# Substitutions in a minibinder against GDP-D-glucose phosphorylase 1

The target was GDP-D-glucose phosphorylase 1 from Diprioninae.

Target sequence: MSEISGITKVPTFRYEDKDFNLVVTTANGLKSRFDSFLTEKWQVARENGIFWVDLNIPKERTLPGNYGFLAQLHPDKGKKRRKLQVITSMLQPFDSREFNFTNLPNEEILFDVGNGDGNDIVAVNVSPSGKYHSLLIVERFKCLPQRATRHSIEKAVDLMLLSNSPYFRIIFNSSCAHASVNHLHWHLYYLKRDMPLESIKLNHLRGPVFMLKEFPAKGFCLKLSSFSDPNAIGDLVSWTYFIIDRLHKSEIPYSVCLTRAKENIGDNVYEDVRVYIWGRKPGTRVTNRFDFAPSVCEFFGHLIITSRQLYDELTEESVDKILNDLTSDSFSAVRDDVLGMDLNGKELIMAP

Starting binder sequence: MRIVEEDGIKIRYENASKDEVKAVRAFARRVLRIARRKGKDDLKVVVVEKGDKFEITYRLGDKVAKVAVRSLKRADIIQAAEALGLIPKKEEE

The two are predicted to dock like this:
């Protein structure tokens, strides 16, 4: 291979409102243009040896019980990774002396999703947790810390709608929520399983805000179906950011998951999009449960476990206790804040 | 030929699967939601399978919008709502 072959032109994925998928199904054999583009570029990167760690998931199981947790054994996860950045505060600024995404080699960048100037990109995760696991890095050259911005939420919602896969998930961990890099980024991945949070019962709180109470990780949810077109996407983004901005002001670490959603468990038609937001205690390693450090995947019900012993021993009861302990205080604080908010100039929207 | 009616949406189909019928119903319902929020309770919706597609006909008083659906794209909902006067038409370049 010549040295010239290491110079990779980064393509731009251009899209319009007409590319957005409103309803998706499991029976659709034709991938969207976005899903095809992402998965093909990712596969080329794998074939070119870009990843530091091969994906290896030798075992998986659903934990017995009421919540349907998916446990996966990832024995090689974390064997080679970027040096962990010490993040001690939600207010910690970006530090250009640490590793950051302005330094990515072009071969790690799959494509641009903005104007072609490299500000909004999709890149590989060099140590992936699943096939096609990628990073969405927005406002890259603004060098923003790991706190979600309105623009990054808008891009995440756009990409969710560009995909016609019901298994596509977009996830975020803030500063102090086990994020290892203090530079704004989201994760993209496909989890080919029916997950309870796609259809679980939600309790209405106020306006378009729902509570997730029937699950160990306590949190909040916004639904695309709560809003009317033509403003539905903009309103979803605005309300998501409104909740996140209050978490920022209260210095509460948080995680976010976007997923396609359906009316009933077992349905093959996904007519909705859910945005889950979990406030949590600051992310620390759980030393008594080595290699189990819950963050957004675990809050969504996907348990990534690196130790065979922990994989074999983990129970729904222990997961329930851990996730409740991490989220319950923040859940109560955010609930009370939402109930007390001044909605000046906003309409309260009831679910249909 | 089969005929089902649910949520004010009448669907006539023959070869489509139950999942395809559920998908087009969920899709067609979006215009009903827009109409309801505008206080229009008289929107009528009929879906007919035609070959490998569905045709959705919306009737709101004297206004009619038809959408031929091969895929479940948001843009088709916007265009139908514009044709019914439920949202303002955008100026195109």
């Amino acid at each position: 291979m010549s040295e010239i072959s290491g110079i990779t032109k980064v393509p731009t994925f251009r899209y319009e409102d007409k590319d957005f998928n409103l309803v998706v199904t499991t029976a659709n054999g034709l991938k969207s243009r976005f899903d095809s583009f992402l998965t093909e570029k990712w596969q080329v990167a794998r074939e070119n040896g870009i990843f530091w760690v091969d994906l290896n998931i030798p075992k998986e199981r659903t934990l017995p019980g009421n919540y349907g947790f998916l446990a996966q054994l990832h024995p090689d996860k974390g064997k080679k990774r970027r040096k962990l950045q010490v993040i001690t505060s939600m207010l910690q600024p970006f530090d250009s002396r640490e590793f950051n995404f302005t330094n990515l080699p072009n071969e790690e960048i799959l494509f641009d999703v903005g104007n072609g100037d490299g500000n909004d990109i999709v890149a590989v995760n060099v140590s992936p947790s699943g096939k096609y696991h990628s990073l969405l890095i927005v406002e890259r050259f603004k060098c923003l810390p790991q706190r979600a911005t309105r623009h990054s939420i808008e891009k995440a919602v756009d990409l969710m709608l560009l995909s016609n896969s019901p298994y596509f998930r977009i996830i975020f961990n803030s500063s102090c929520a086990h994020a290892s890099v203090n530079h704004l980024h989201w994760h993209l991945y496909y989890l080919k399983r029916d997950m309870p949070l796609e259809s679980i019962k939600l309790n209405h709180l106020r306006g378009p805000v729902f509570m997730l109470k029937e699950f160990p990780a306590k949190g909040f949810c916004l639904k695309l179906s709560s809003f009317s077109d033509p403003n539905a996407i903009g309103d979803l983004v605005s309300w998501t950011y409104f909740i996140i901005d209050r978490l920022h002001k209260s210095e509460i670490p948080y995680s976010v998951c976007l997923t396609r959603a359906k009316e009933n468990i077992g349905d093959n038609v996904y007519e909705d999009v859910r945005v889950y937001i979990w406030g949590r205690k600051p992310g620390t390693r759980v030393t008594n449960r080595f290699d189990f450090a819950p963050s957004v995947c675990e809050f969504f019900g996907h348990l990534i476990i690196t130790s065979r012993q922990l994989y074999d021993e983990l129970t729904e009861e222990s997961v329930d206790k851990i996730l409740n302990d991490l989220t319950s205080d923040s859940f109560s604080a955010v609930r009370d804040d939402v109930l007390g908010m001044d909605l000046n100039g906003k309409e309260l929207i009831m679910a249909p | 030929m089969r005929i089902v009616e649910e949520d004010g949406i009448k669907i006539r189909y023959e070869n489509a699967s139950k999942d395809e019928v559920k998908a087009v119903r969920a899709f067609a319902r979006r215009v009903l939601r827009i109409a309801r929020r505008k206080g229009k309770d008289d929107l009528k919706v009929v879906v007919v399978e035609k070959g490998d597609k569905f045709e959705i006909t919306y009737r709101l008083g004297d206004k009619v919008a038809k959408v031929a659906v091969r895929s479940l794209k948001r843009a088709d909902i916007i265009q139908a709502a514009e044709a019914l006067g439920l949202i303002p038409k955008k100026e195109e370049e």

All structures and effects on binding were computed, and none was tested by experiment.

## 1. K73L

Binder K73, a loop residue that hydrogen-bonded to target N21, was replaced with leucine. Predicted binding was essentially unchanged, and the starting design remained the parent. Leucine lost the hydrogen bond but lay against N21, which may have been enough compensation in this background.

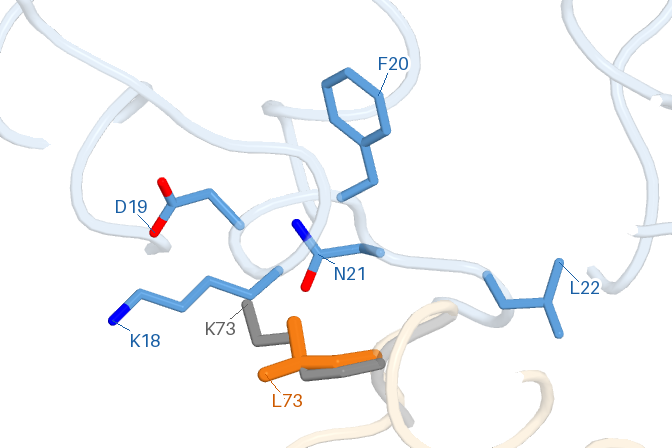
K73L, with the old side chain in gray, the new one in orange, and target K18, D19, F20, N21 and L22 in blue. Dashes in these pictures mark polar contacts in a single prediction; the text goes by what most predictions agree on, which may be fewer bonds.

## 2. A23G

In binder helix 1, A23 rested against target V269 and was changed to glycine. The variant ranked lower and was dropped. It could not be placed reliably on the target, so its contacts were unknown. Removing the methyl group probably cost both a small nonpolar contact and some helix stability.

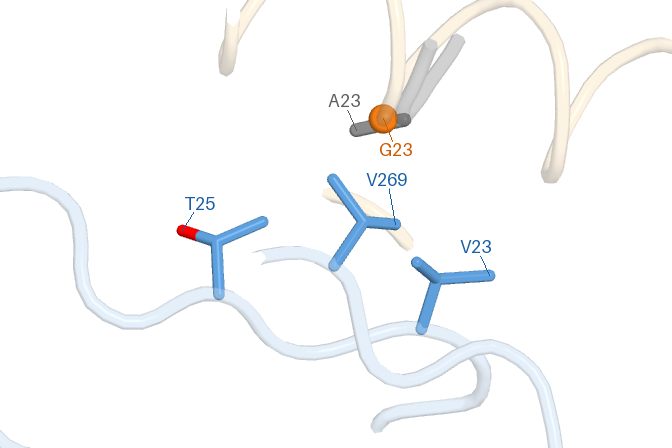
A23G, shown with target V23, T25 and V269.

## 3. R36K

R36K exchanged one positive side chain for another at a helix 1 position with no persistent target contact. The substitution was predicted to be harmless but offered no gain, so the parent was kept. Lysine also stayed largely clear of the target, consistent with a position that contributed little to the interface.

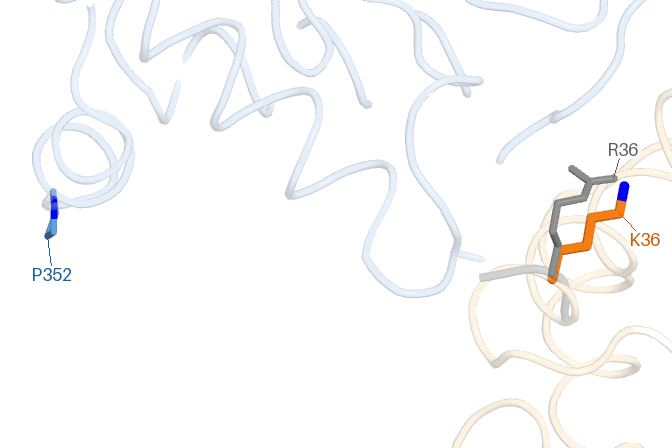
R36K, shown with target P352.

## 4. R74N

Binder R74, in helix 2, was replaced with asparagine. The arginine formed salt bridges with target D17 and D229, hydrogen-bonded to the P230 backbone and touched I233, while its own backbone paired with that of target F20. Predicted affinity decreased, and the substitution was rejected. No dependable model of the complex emerged. Short, neutral asparagine was probably unable to replace arginine's links to the two acidic residues.

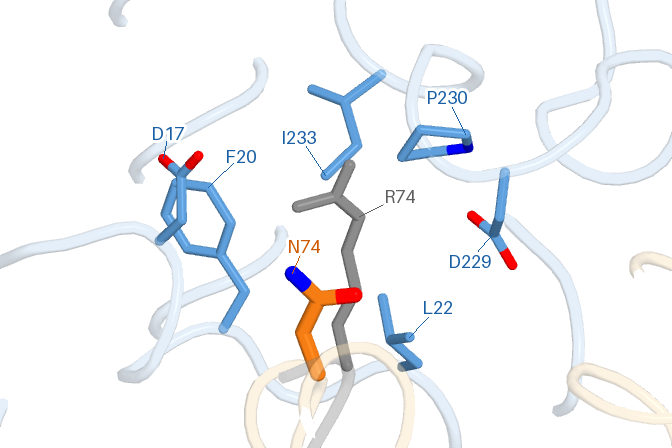
R74N among target D17, F20, L22, D229, P230 and I233.

## 5. L72I

Binder loop residue L72, which shared a backbone hydrogen bond with target L22 and leaned on target V23, was changed to isoleucine. The calculation strongly disfavored the change, and leucine was retained. The variant's position on the target was uncertain. Isoleucine is the same size as leucine but branches at the β-carbon, and that bulk beside the main chain may have disturbed the pairing with L22.

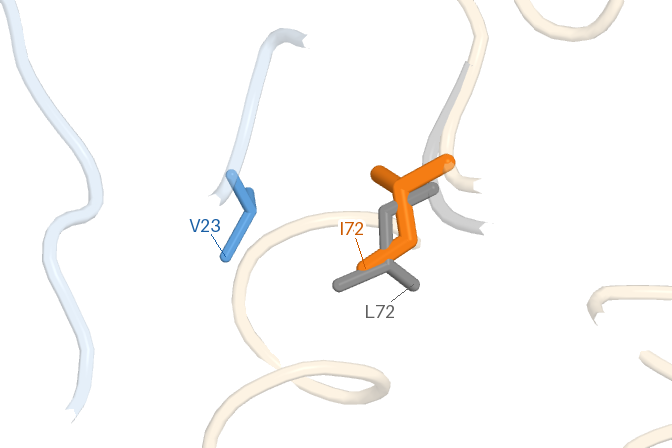
L72I beside target V23.

## 6. A81L

A81, in binder helix 2, had no lasting contact with the target and was replaced with leucine. Predicted binding improved, and this variant became the parent.

The longer side chain reached target D229. In helix 1, binder I34 gained contact with target S228, while binder R37 gave up its packing against S228 and gained hydrogen bonds to the backbone of target S225 and F227. Leucine probably filled space left open by alanine and helped seat both helices against this stretch of the target.

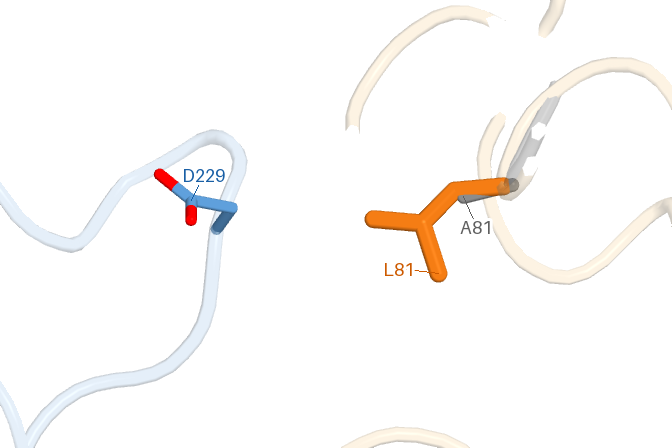
A81L beside target D229.

## 7. L81N

The new binder L81, in contact with target D229, was changed to asparagine. This variant ranked far lower, so L81 was carried forward. Its bound arrangement could not be established. Together with the alanine result, this suggested that the position needed nonpolar bulk, even though its target neighbor was charged.

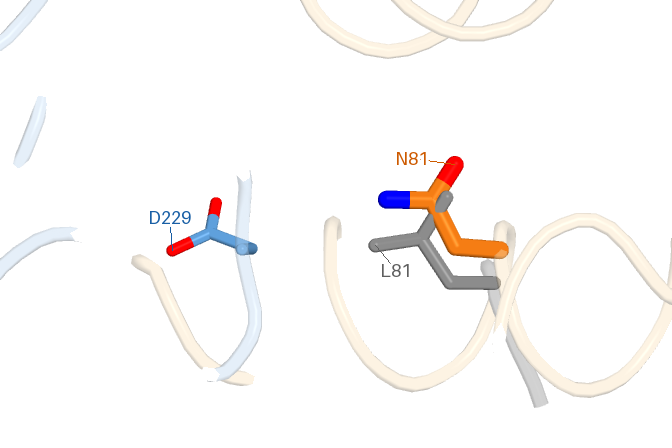
L81N beside target D229.

## 8. R74N with L81 present

R74N was repeated in the A81L parent, where binder R74 made its earlier contacts and also lay against target D17, F20 and L22. Predicted affinity decreased sharply, and the parent stood. Again the model gave no trustworthy placement. The contacts gained with L81 apparently could not make up for the loss of arginine's charge and reach.

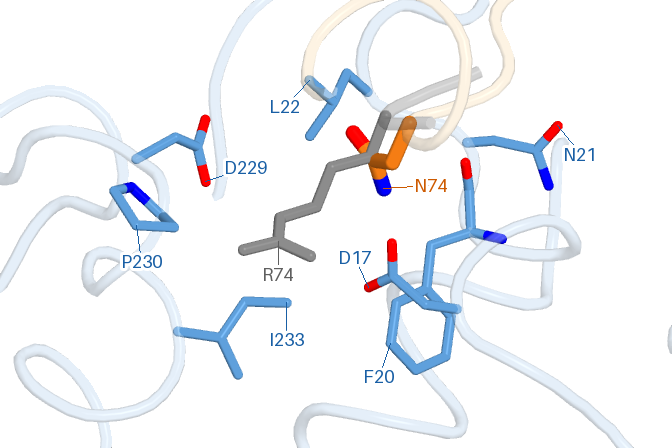
R74N, superimposed on the earlier design's pose, with target D17, F20, N21, L22, D229, P230 and I233.

## 9. R37F

Binder R37, in helix 1, was replaced with phenylalanine. It had hydrogen-bonded to target S228 and the backbone of S225 and F227, and had touched target A351. The substitution was predicted to be very harmful and was discarded.

The ring settled against target I349 and M350 instead. Elsewhere, packing was lost between binder K73 and target N21, and between binder R74 and target F20 and L22. A phenyl ring cannot supply arginine's hydrogen bonds, and the new nonpolar contacts seemed a poor exchange for them.

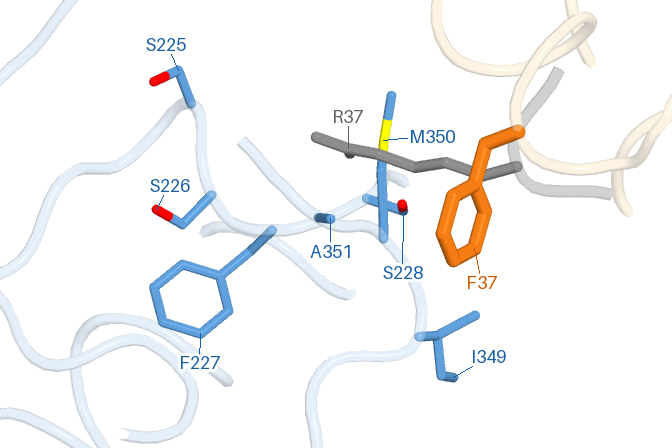
R37F, shown with target S225 to S228 and I349 to A351.

## 10. K53G

K53, in binder strand 4, made no regular contact with the target and was changed to glycine. The variant ranked higher and became the parent, now carrying A81L and K53G. Glycine did not engage the target either, so the contacts did not explain the gain.

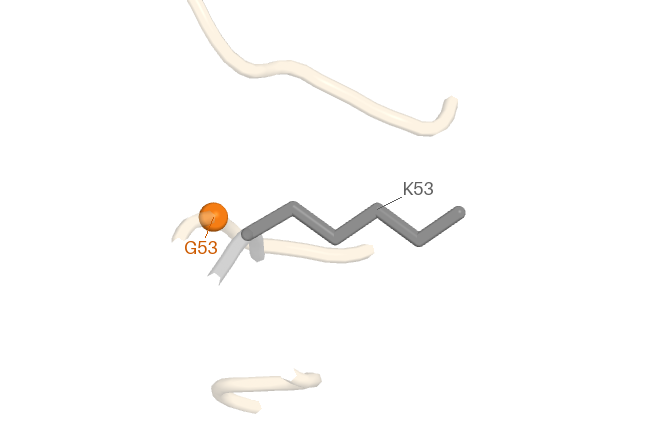
K53G, with no target residue near enough to be drawn.

## 11. R74H

Histidine was substituted for binder R74, which still bridged target D17 and D229 and contacted F20, L22, P230 and I233. Predicted binding was reduced, and arginine stayed.

Histidine kept the backbone pairing with F20 and the contact with I233. It met both aspartates through hydrogen bonds rather than salt bridges, however, and lost the links to P230 and L22. As with asparagine, a shorter and mostly neutral side chain appeared unable to match a long cation between two carboxylates.

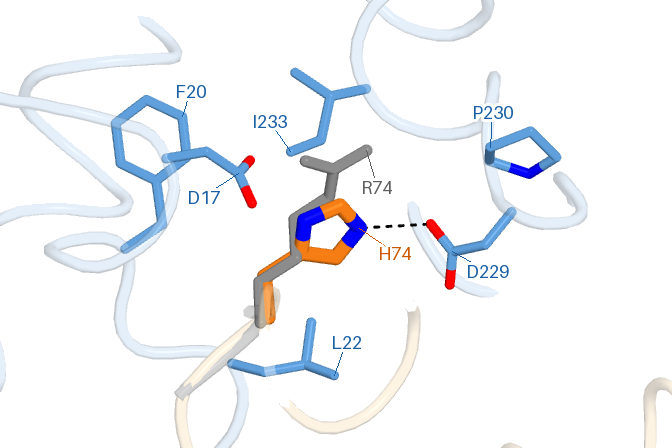
R74H among target D17, F20, L22, D229, P230 and I233.

## 12. I78L

Binder I78, in helix 2, sat against target D229 and P230 and was changed to leucine. The calculation disfavored the substitution, and it was not kept. Leucine touched the same residues, but a salt bridge present in the parent between binder R30 and target D229 disappeared. The different branching may have disturbed the arrangement of side chains around D229.

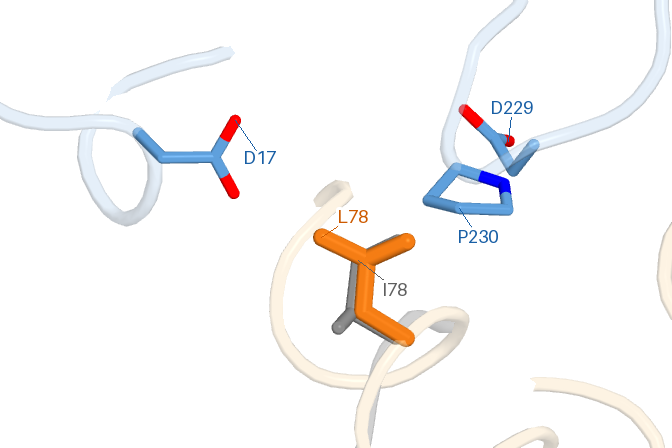
I78L, shown with target D17, D229 and P230.

## 13. I77R

Arginine replaced binder I77, a helix 2 residue in nonpolar contact with target L22. Predicted binding was greatly reduced, leaving the parent in place.

Arginine still touched L22, but the binder shifted on the target. Binder R30 lost its contact with L22 and its salt bridge to D229, and binder I34 parted from target S228. A long, charged side chain probably fitted poorly beside the target leucine and displaced the surrounding interface.

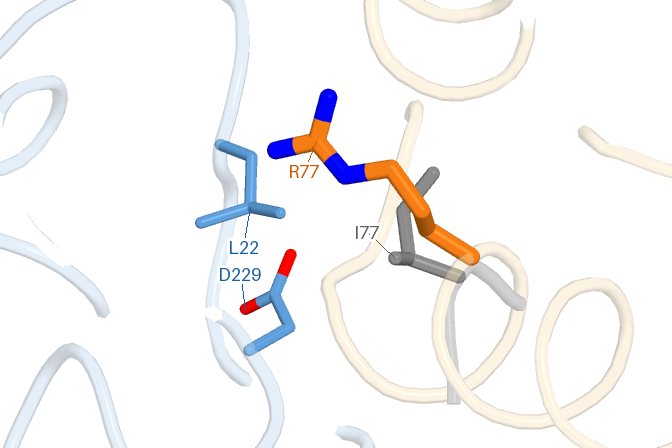
I77R, shown with target L22 and D229.

## 14. K73L with G53 and L81 present

K73L was repeated in the current parent, where binder K73 both hydrogen-bonded to target N21 and rested against it. The variant ranked far lower and was rejected, although the same substitution had been neutral in trial 1.

Leucine again touched N21 without a hydrogen bond. This time, binder I34 also lost contact with target S228 and D229, and binder L81 with D229. These contacts were absent from the starting design, so the lysine may have mattered more once the binder was seated to make them.

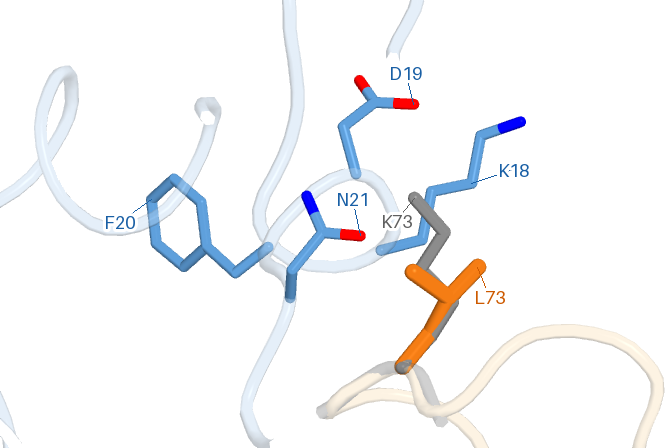
K73L, shown with target K18, D19, F20 and N21.

## 15. L72I with G53 and L81 present

Isoleucine was again substituted for binder L72, which still paired with the target L22 backbone and touched V23. A large decrease in predicted affinity followed, and the parent was retained. As in trial 5, the complex could not be modeled with confidence. The same result in two backgrounds supported the inference that β-branching suited this loop poorly.

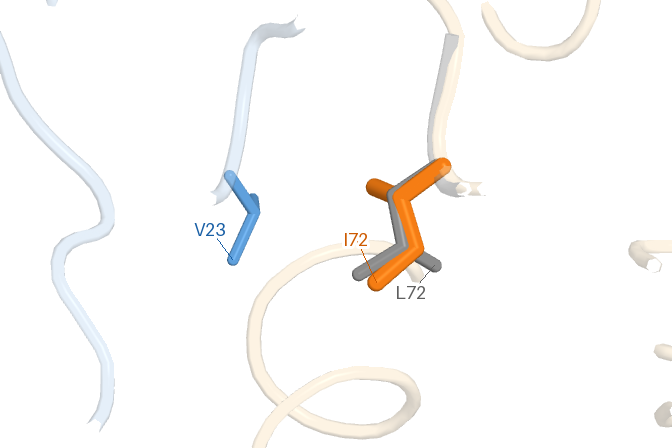
L72I next to target V23.

## 16. L72F

Binder L72, with the same contacts to target L22 and V23, was changed to phenylalanine. The calculation strongly favored this variant, and it became the parent.

Phenylalanine preserved both contacts, and nearby binder A75 gained a backbone hydrogen bond and close contact with target D17. Like leucine, phenylalanine is unbranched at the β-carbon. It probably left the backbone pairing undisturbed while offering V23 a broader nonpolar face and helping helix 2 settle toward D17.

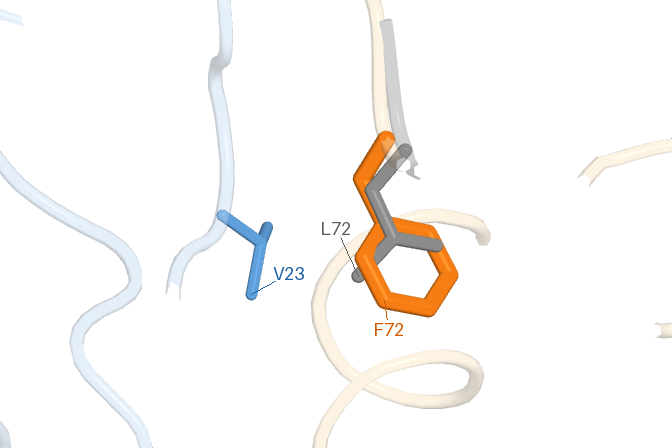
L72F next to target V23.

## Final design and interface preferences

The best design combined K53G, L72F and A81L. It ranked far higher than the starting design, and its interface was predicted with confidence.

Final binder sequence: MRIVEEDGIKIRYENASKDEVKAVRAFARRVLRIARRKGKDDLKVVVVEKGDGFEITYRLGDKVAKVAVRSFKRADIIQALEALGLIPKKEEE

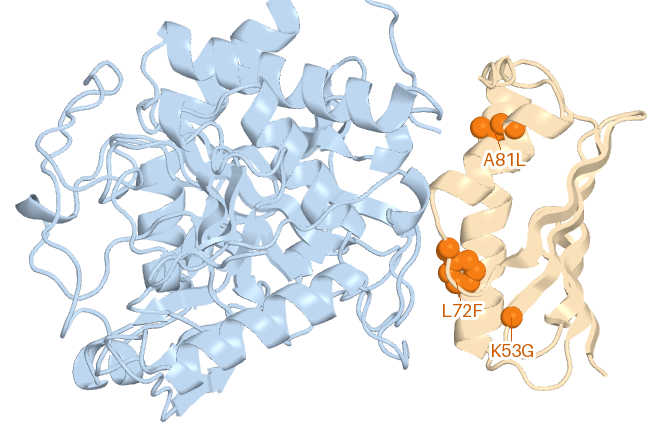
The final complex, with the target in pale blue, the binder in pale orange and the side chains that differ from the start as orange spheres.

The predictions favored a binder that held the target segments D17 to V23 and S225 to I233 together. Binder R74 linked them, with a length and charge that neither asparagine nor histidine replaced. Hydrogen-bonding side chains were preferred at binder R37 and, in the improved background, K73. Nonpolar residues were favored around these polar contacts: phenylalanine at 72, isoleucine at 77 and 78, and leucine at 81. Binder helix 1 also contacted target D267 to V269 and E271, where alanine at binder position 23 was preferred to glycine. Glycine at 53 was favored for no evident structural reason.

The predictions argued against β-branching at 72, shorter neutral residues at 74, arginine at 77, a small or polar residue at 81 and an aromatic ring at 37. Even exchanges between leucine and isoleucine were disfavored at 72 and 78, suggesting that this target required the right side-chain shape as well as nonpolar character.